# Fitting a nanobody to the helix and strand edge of an HMA domain

A helix lying beside an exposed β-strand poses two chemical problems at once. The helix offers greasy side chains among charged ones, while the strand offers backbone groups that need precisely placed hydrogen-bond partners. Here that surface belongs to an HMA domain-containing protein from Pentapetalae, and the binder is a nanobody.

The target sequence, possibly one domain of the protein: MKQKIVMEVSMNSEKCRLKAMKIALVTGVTSVAIEGADRSKVVVIGDGVDSANLAKSLRKKFCCANIETVQSLG

The starting nanobody: QVQLVESGGGSVQAGGSLRLSCAASGSDGMLAATGWFRQAPGKEREGVAALDRVLDRTYYADSVKGRFTVSLDNAKNTVYLQMNSLKPEDTALYYCAADRVYRVRYLRPENYNYWGQGTQVTVSA

The two are predicted to dock like this:
Amino acid sequence: MKQKIVMEVSMNSEKCRLKAMKIALVTGVTSVAIEGADRSKVVVIGDGVDSANLAKSLRKKFCCANIETVQSLG
Amino acid sequence: QVQLVESGGGSVQAGGSLRLSCAASGSDGMLAATGWFRQAPGKEREGVAALDRVLDRTYYADSVKGRFTVSLDNAKNTVYLQMNSLKPEDTALYYCAADRVYRVRYLRPENYNYWGQGTQVTVSA
């Protein structure tokens, strides 16, 4: 099932944003972007992505990482 | 907004070397990927090499593996393409491309939103 997952992550530098993107490249992910006016959103598109485990992986490096939405794309 | 400026093109005899540079400038945001593409007259633009900044990996078309090397200078925000053992078949207009979004399939031109003007490479027999 193809999904779009949006997570709010506390990121305060471009190095942190690249690190977050690297962590977000779990099984099933086909694209990752940084979005939002303050560039605080990690947006993942993928198929069969375990969103809870994804958020857990981000929390190992970032103290505040929360799933905002999980959207089926069909 | 990202601006890409290529340099380092020129003419060289077969067996020679050239190094292309792609300097990136813009107001914000780190690039997730940079790719090198080339287009010979009458042919479609093809992927040559790419640098994935997220996983720190490089990718090459089969036709250039072992001869071309892509590298990054973070301090200058510049990506290089070292081209060794050049052949007449490498003659083309070479383009630098980049994007902020990480996508799989790094040698596909449709995955890149920012493009340079191109620099000509000519390899004589």

Numbering runs sequentially along each chain and follows no antibody scheme. All structures and effects on binding are a prediction model's plausible guesses, and none has been measured.

At the start, the nanobody's CDR1 and CDR2 loops cover the helix. M30 lies against target E14 and L18, with a backbone hydrogen bond to E14. V54 meets target M21, K22 and the loop residue L25, which L55 also touches. CDR3 follows the strand: V101 rests on target A33, while Y102 and V104 pair their backbones with target V32 and T30, respectively. Each mutant is made from the current lead and compared with it.

## 1. A32V

Binder A32, in CDR1, only grazes M21 on the target helix. Replacing it with valine is predicted to stabilize the complex greatly, and this mutant becomes the current lead. Valine settles against M21, probably filling space that alanine leaves empty. Elsewhere, binder R103 gains contact with target S31, and M30 loses its hydrogen bond to target E14.

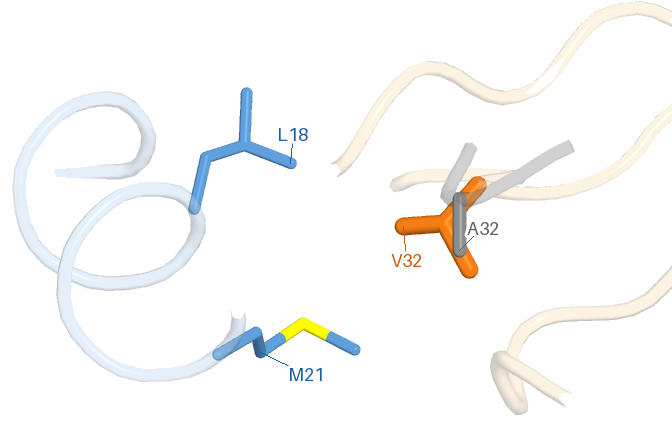
A32V beside target L18 and M21, with the old side chain gray, the new one orange and target residues blue. Each close-up shows one of several predicted models, with close polar atoms joined by dashes; only those that persist from model to model count as bonds in the text.

## 2. R103L

R103, in CDR3, lies against S31 on the target strand. With leucine, predicted affinity falls sharply, so arginine stays. Leucine still touches S31, and the contacts do not explain the loss. Arginine's charge or length may suit this polar spot better.

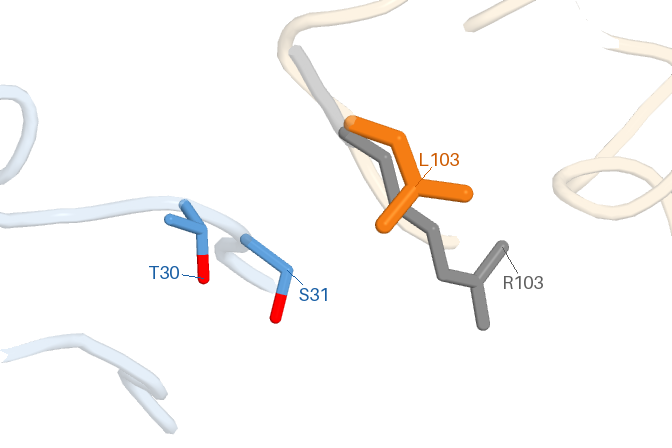
R103L with target T30 and S31.

## 3. L55R

This edit puts a charge at CDR2's L55, which touches target K22 and L25. Predicted binding is essentially unchanged, and the edit is not kept. Arginine holds on to L25, presumably through its aliphatic stem, but not to K22. Binder R103 also loses contact with target S31.

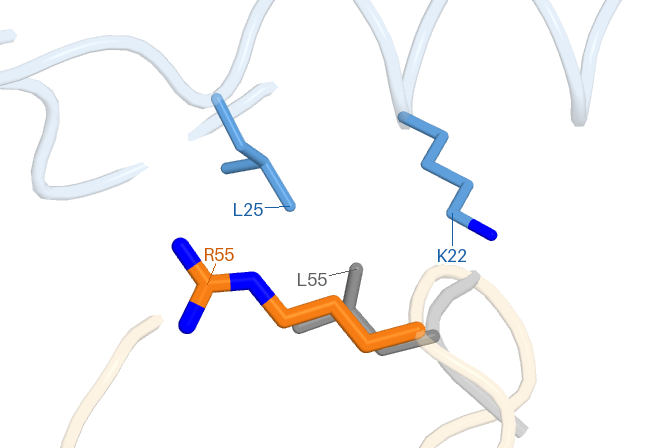
L55R with target K22 and L25.

## 4. V54P

In the current lead, binder V54 sits on target M21 and K22. Proline here is predicted to destabilize the complex and is set aside. It touches target L18 and M21, while binder R53 gains L18 and L55 loses K22. Proline's constrained backbone may shift CDR2 along the helix, away from K22.

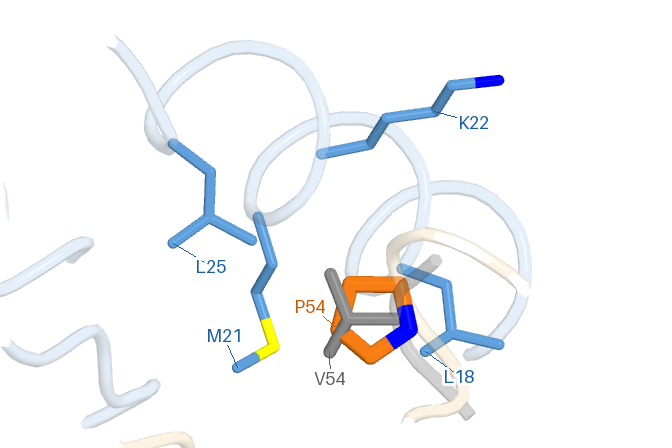
V54P among target L18, M21, K22 and L25.

## 5. Y102W

Binder Y102 leans on target L25 and shares a backbone hydrogen bond with target V32. Predicted affinity rises with tryptophan, which is carried forward. Both interactions survive, and the residue now also reaches target T30 and S31. In this background, the broader ring probably helps by covering more of the strand.

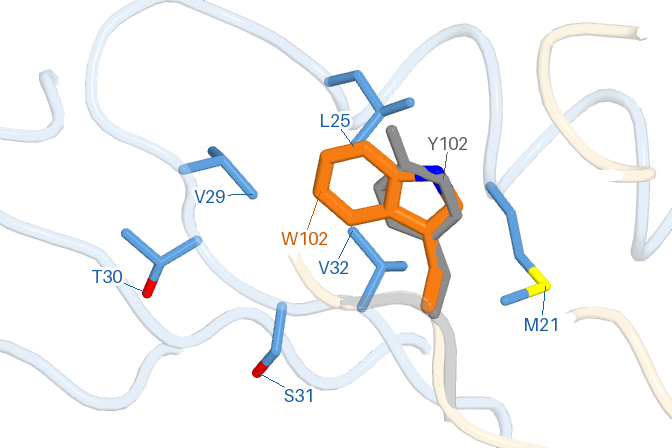
Y102W with target M21, L25, V29, T30, S31 and V32.

## 6. V32T

Binder V32 rests on target M21, and threonine swaps one of its methyl groups for a hydroxyl. Predicted binding is weaker, so valine remains. The M21 contact persists, while binder V54 gains target L18 and M30 loses target E14. Since the shapes are so similar, the likely cost is placing a polar group against methionine.

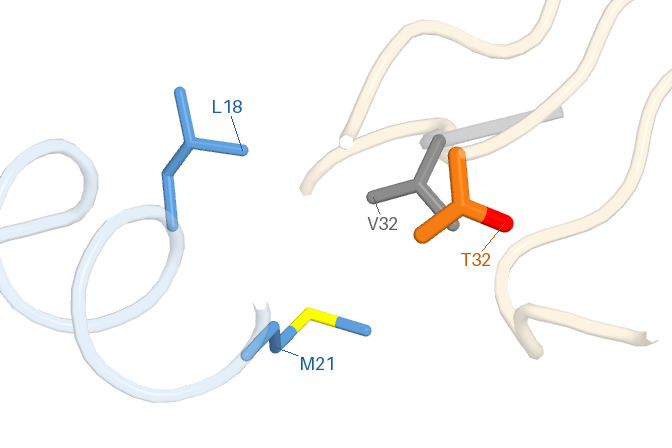
Binder V32T beside target L18 and M21.

## 7. Y106F

Y106, in CDR3, has no persistent contact with the target. Removing its hydroxyl is predicted to stabilize the complex, and the edit joins the current lead. Phenylalanine makes no lasting contact either. Binder V54 gains target L18, while M30 loses target E14 and W102 loses target S31. These shifts offer no clear explanation, though an indirect effect on the loop's conformation is possible.

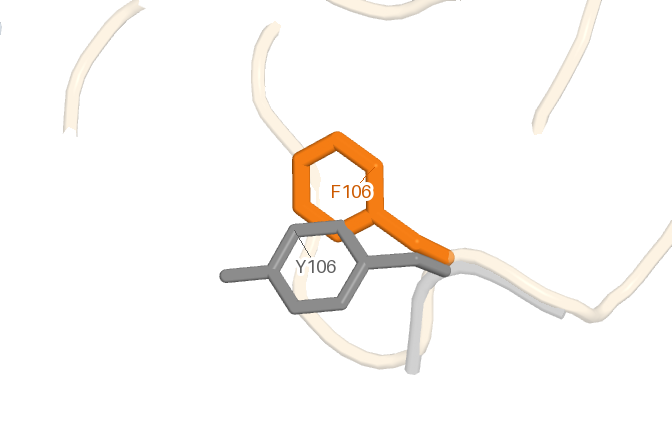
Y106F, with no target residue near enough to draw.

## 8. R53K

CDR2's R53 just brushes target L18. Lysine leaves predicted affinity about where it was and is not adopted. It brushes L18 too, while binder M30 regains target E14 and V54 loses L18. Either positive side chain seems adequate at this margin.

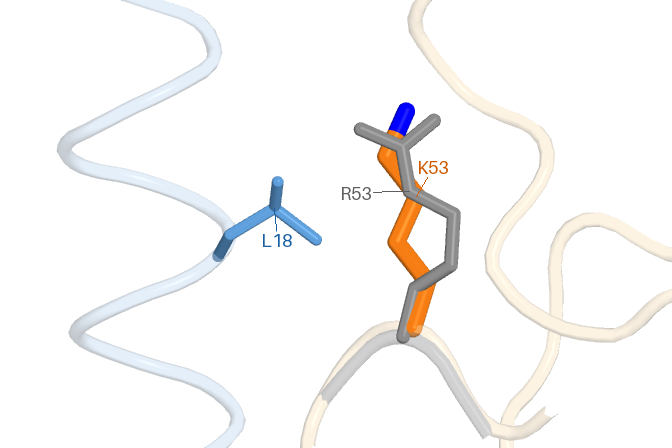
R53K near target L18.

## 9. V104N

Binder V104 lies on target T30, and their backbones share a hydrogen bond. Asparagine makes little difference to predicted binding, so the current lead stands. Both interactions remain, suggesting that the main chain does most of the work here.

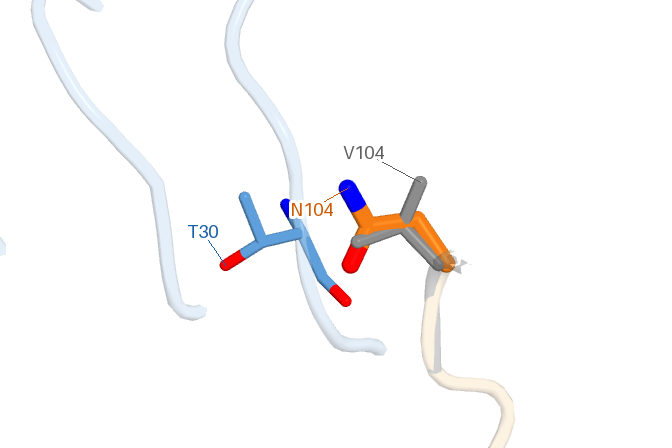
V104N beside target T30.

## 10. V54Q

Binder V54 now touches target L18, M21, K22 and L25. With glutamine, predicted affinity holds level, and valine is retained. Glutamine keeps K22 and L25 and hydrogen-bonds to the backbone of L18. Binder M30 gains target E14 and R17, but D28 comes close to the similarly negative E14. The new interactions may simply offset this repulsion and the lost nonpolar contact.

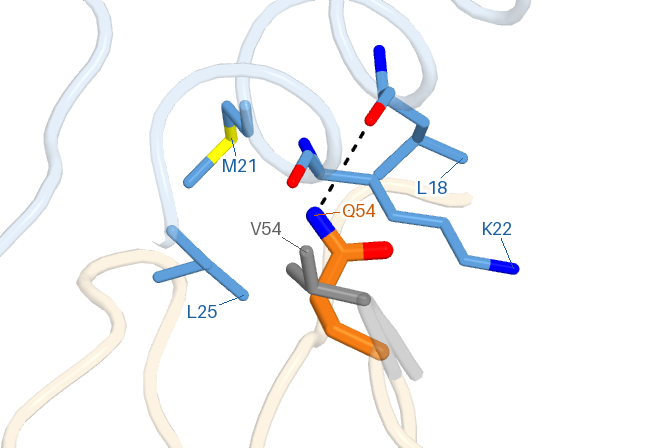
V54Q among target L18, M21, K22 and L25.

## 11. G29S

G29, in CDR1, makes only glancing contact with target E14 and R39. Serine is predicted neither to stabilize nor to destabilize the complex appreciably, and it is not kept. Its contacts are just as faint, so a small side chain appears to fit without contributing.

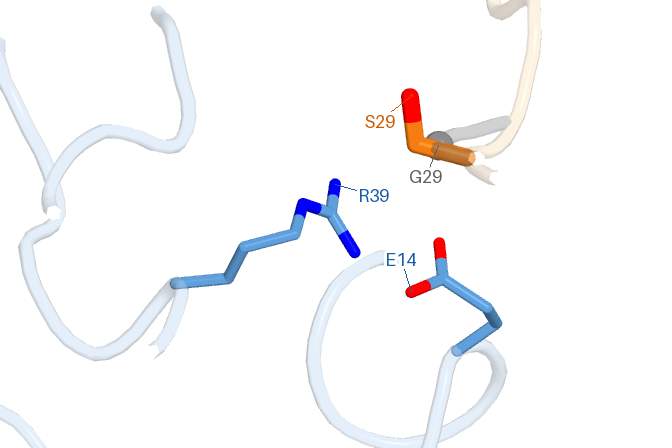
G29S near target E14 and R39.

## 12. V104Y

An aromatic ring replaces binder V104, the backbone partner of target T30. Predicted binding stays much the same, and the current lead keeps valine. Tyrosine preserves the hydrogen bond and the T30 contact but finds no new partner, perhaps because its extra bulk faces solvent.

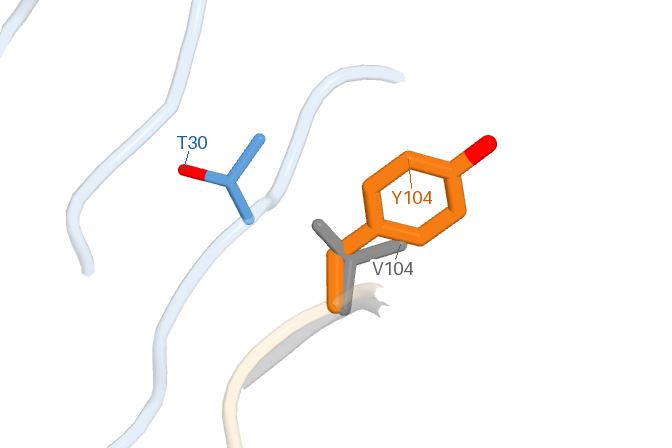
V104Y beside target T30.

## 13. G29N

This edit adds an amide where binder G29 skims target E14 and R39. Predicted affinity hardly moves, so glycine stays. Asparagine has no consistent target contact, which probably accounts for its lack of effect. Nearby, binder M30 gains target E14 and R17, and V54 loses target L18.

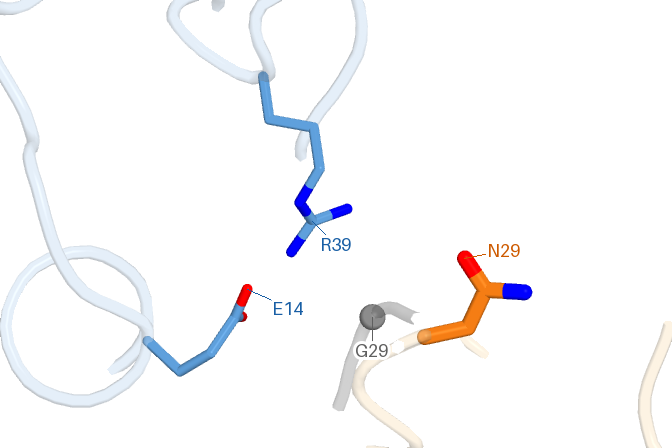
G29N near target E14 and R39.

## 14. L55R

Arginine returns at binder L55, which touches only target L25 now that W102 and F106 are in place. Again predicted binding is about the same, and the edit is dropped. The L25 contact survives, consistent with a position that uses a hydrocarbon stem and tolerates a charged tip.

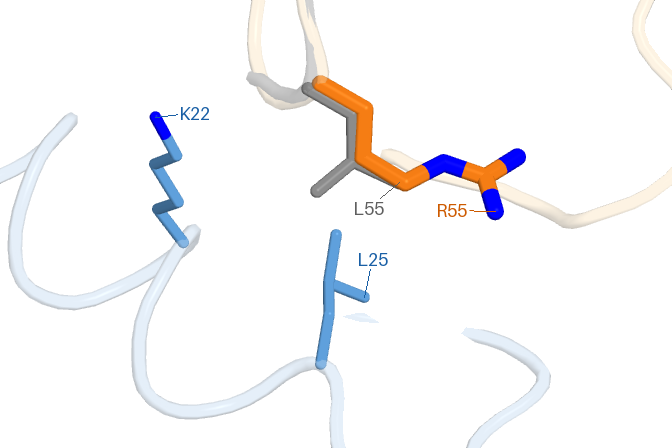
L55R with target K22 and L25.

## 15. W102Y

Binder W102 touches target L25 and T30 and pairs with the backbone of target V32. Restoring tyrosine leaves predicted affinity roughly unchanged, and tryptophan is retained. Tyrosine keeps the hydrogen bond and L25, trading contact with T30 for target V32, while binder L55 gains target K22. Tryptophan's earlier advantage thus seems to depend on context: F106 is now present, and the ring's contact with target S31 has already gone.

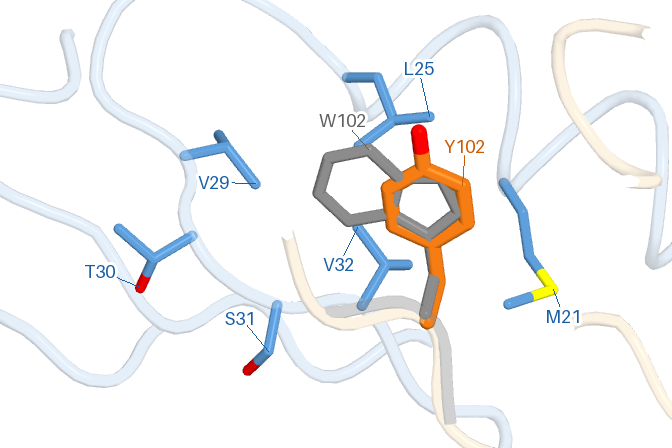
W102Y with target M21, L25, V29, T30, S31 and V32.

## 16. V101T

CDR3's V101 rests on target A33. Threonine has no clear effect on predicted binding and is not carried forward. It maintains the A33 contact. The same substitution is unfavorable at binder position 32, so position 101 may give a hydroxyl easier access to water.

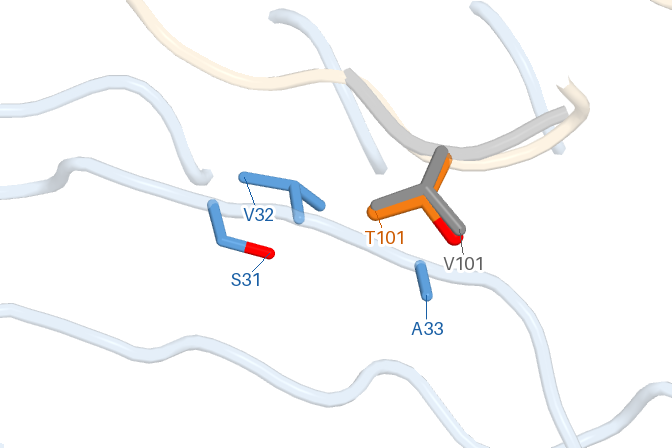
V101T with target S31, V32 and A33.

## 17. V104W

Tryptophan brings the largest side chain to binder V104's place against target T30. The complex is predicted to be about as stable as before, and valine stays. The contact and backbone hydrogen bond persist, as they do with asparagine and tyrosine, strengthening the inference that side-chain identity matters little here.

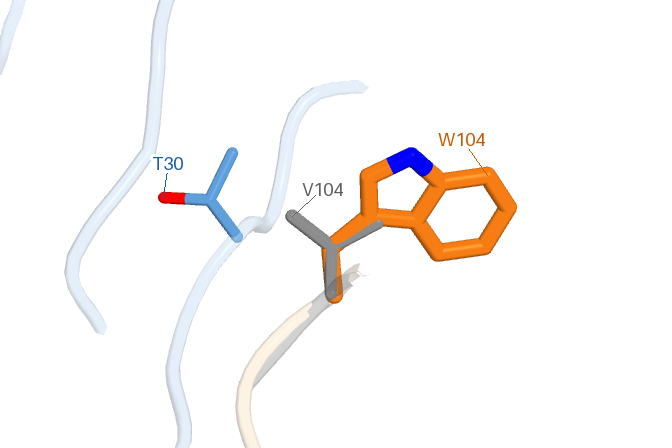
V104W beside target T30.

## 18. G29Q

Glutamine offers a longer reach from binder G29, which scarcely meets target E14 and R39. Predicted affinity shows no real change, so the edit is left out. Glutamine does lie against R39 and hydrogen-bond to it. An exposed bond like this may only repay the cost of displacing water and ordering a flexible side chain.

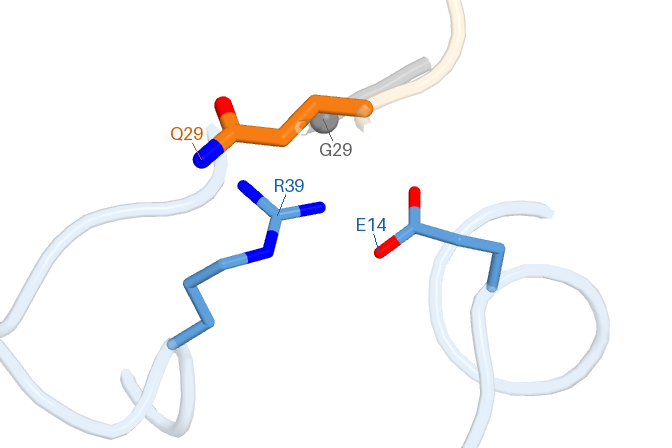
G29Q near target E14 and R39.

## 19. W102L

Leucine removes the aromatic ring of binder W102, which covers target L25 and T30. Predicted binding weakens, and tryptophan remains. Leucine touches target L25 and V32 and keeps the backbone hydrogen bond. Binder M30, L55 and R103 gain target E14, K22 and S31, respectively, while V54 loses target L18. Tyrosine has the same partners as leucine without the penalty, so a broad, flat ring is probably what matters.

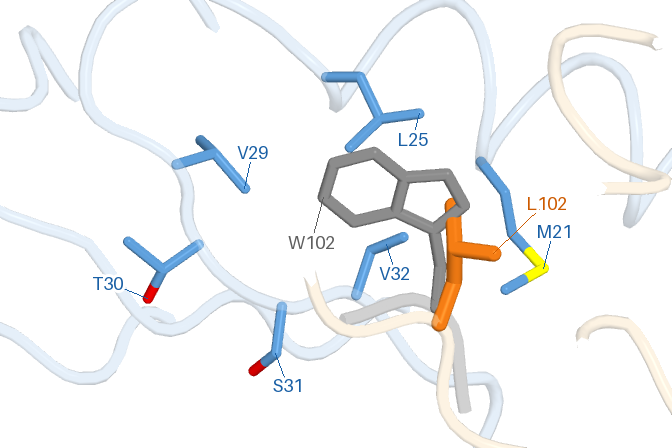
W102L with target M21, L25, V29, T30, S31 and V32.

## What this target wants from a binder

The best design overall is A32V/Y102W/Y106F. Its predicted binding is much stronger than that of the starting nanobody, and its interface is modelled with confidence.

Its sequence: QVQLVESGGGSVQAGGSLRLSCAASGSDGMLVATGWFRQAPGKEREGVAALDRVLDRTYYADSVKGRFTVSLDNAKNTVYLQMNSLKPEDTALYYCAADRVWRVRFLRPENYNYWGQGTQVTVSA

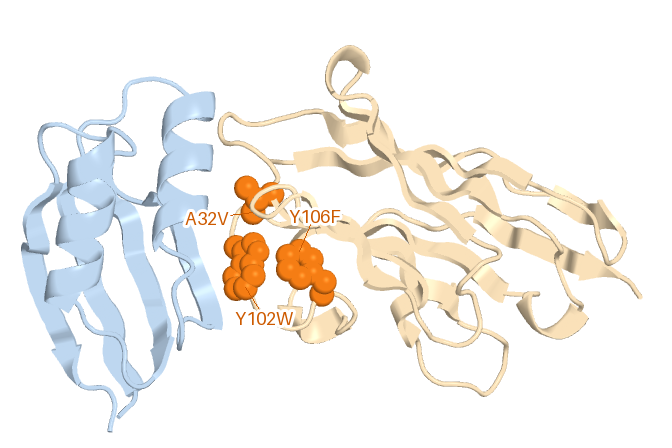
The final complex, with the target pale blue, the binder pale orange and side chains that differ from the start as orange spheres.

Along the helix, the predictions favor a largely nonpolar surface. Binder position 32 does best with valine against target M21, with M30 on target L18 and V54 and L55 extending the cover to target L25. Glutamine at 54 and arginine at 55 are tolerated but add nothing.

Along the strand, they favor backbone pairing from binder 102 and 104 to target V32 and T30, with an aromatic ring at 102 and arginine at 103. Position 101 accepts valine or threonine, and 104 accepts very different side chains. Away from the contact surface, phenylalanine is preferred to tyrosine at 106.

The binder choices to avoid, on these predictions, are alanine or threonine at 32, proline at 54, and leucine at 102 or 103. Polar additions at peripheral position 29 bring no predicted gain, even when they form a new hydrogen bond.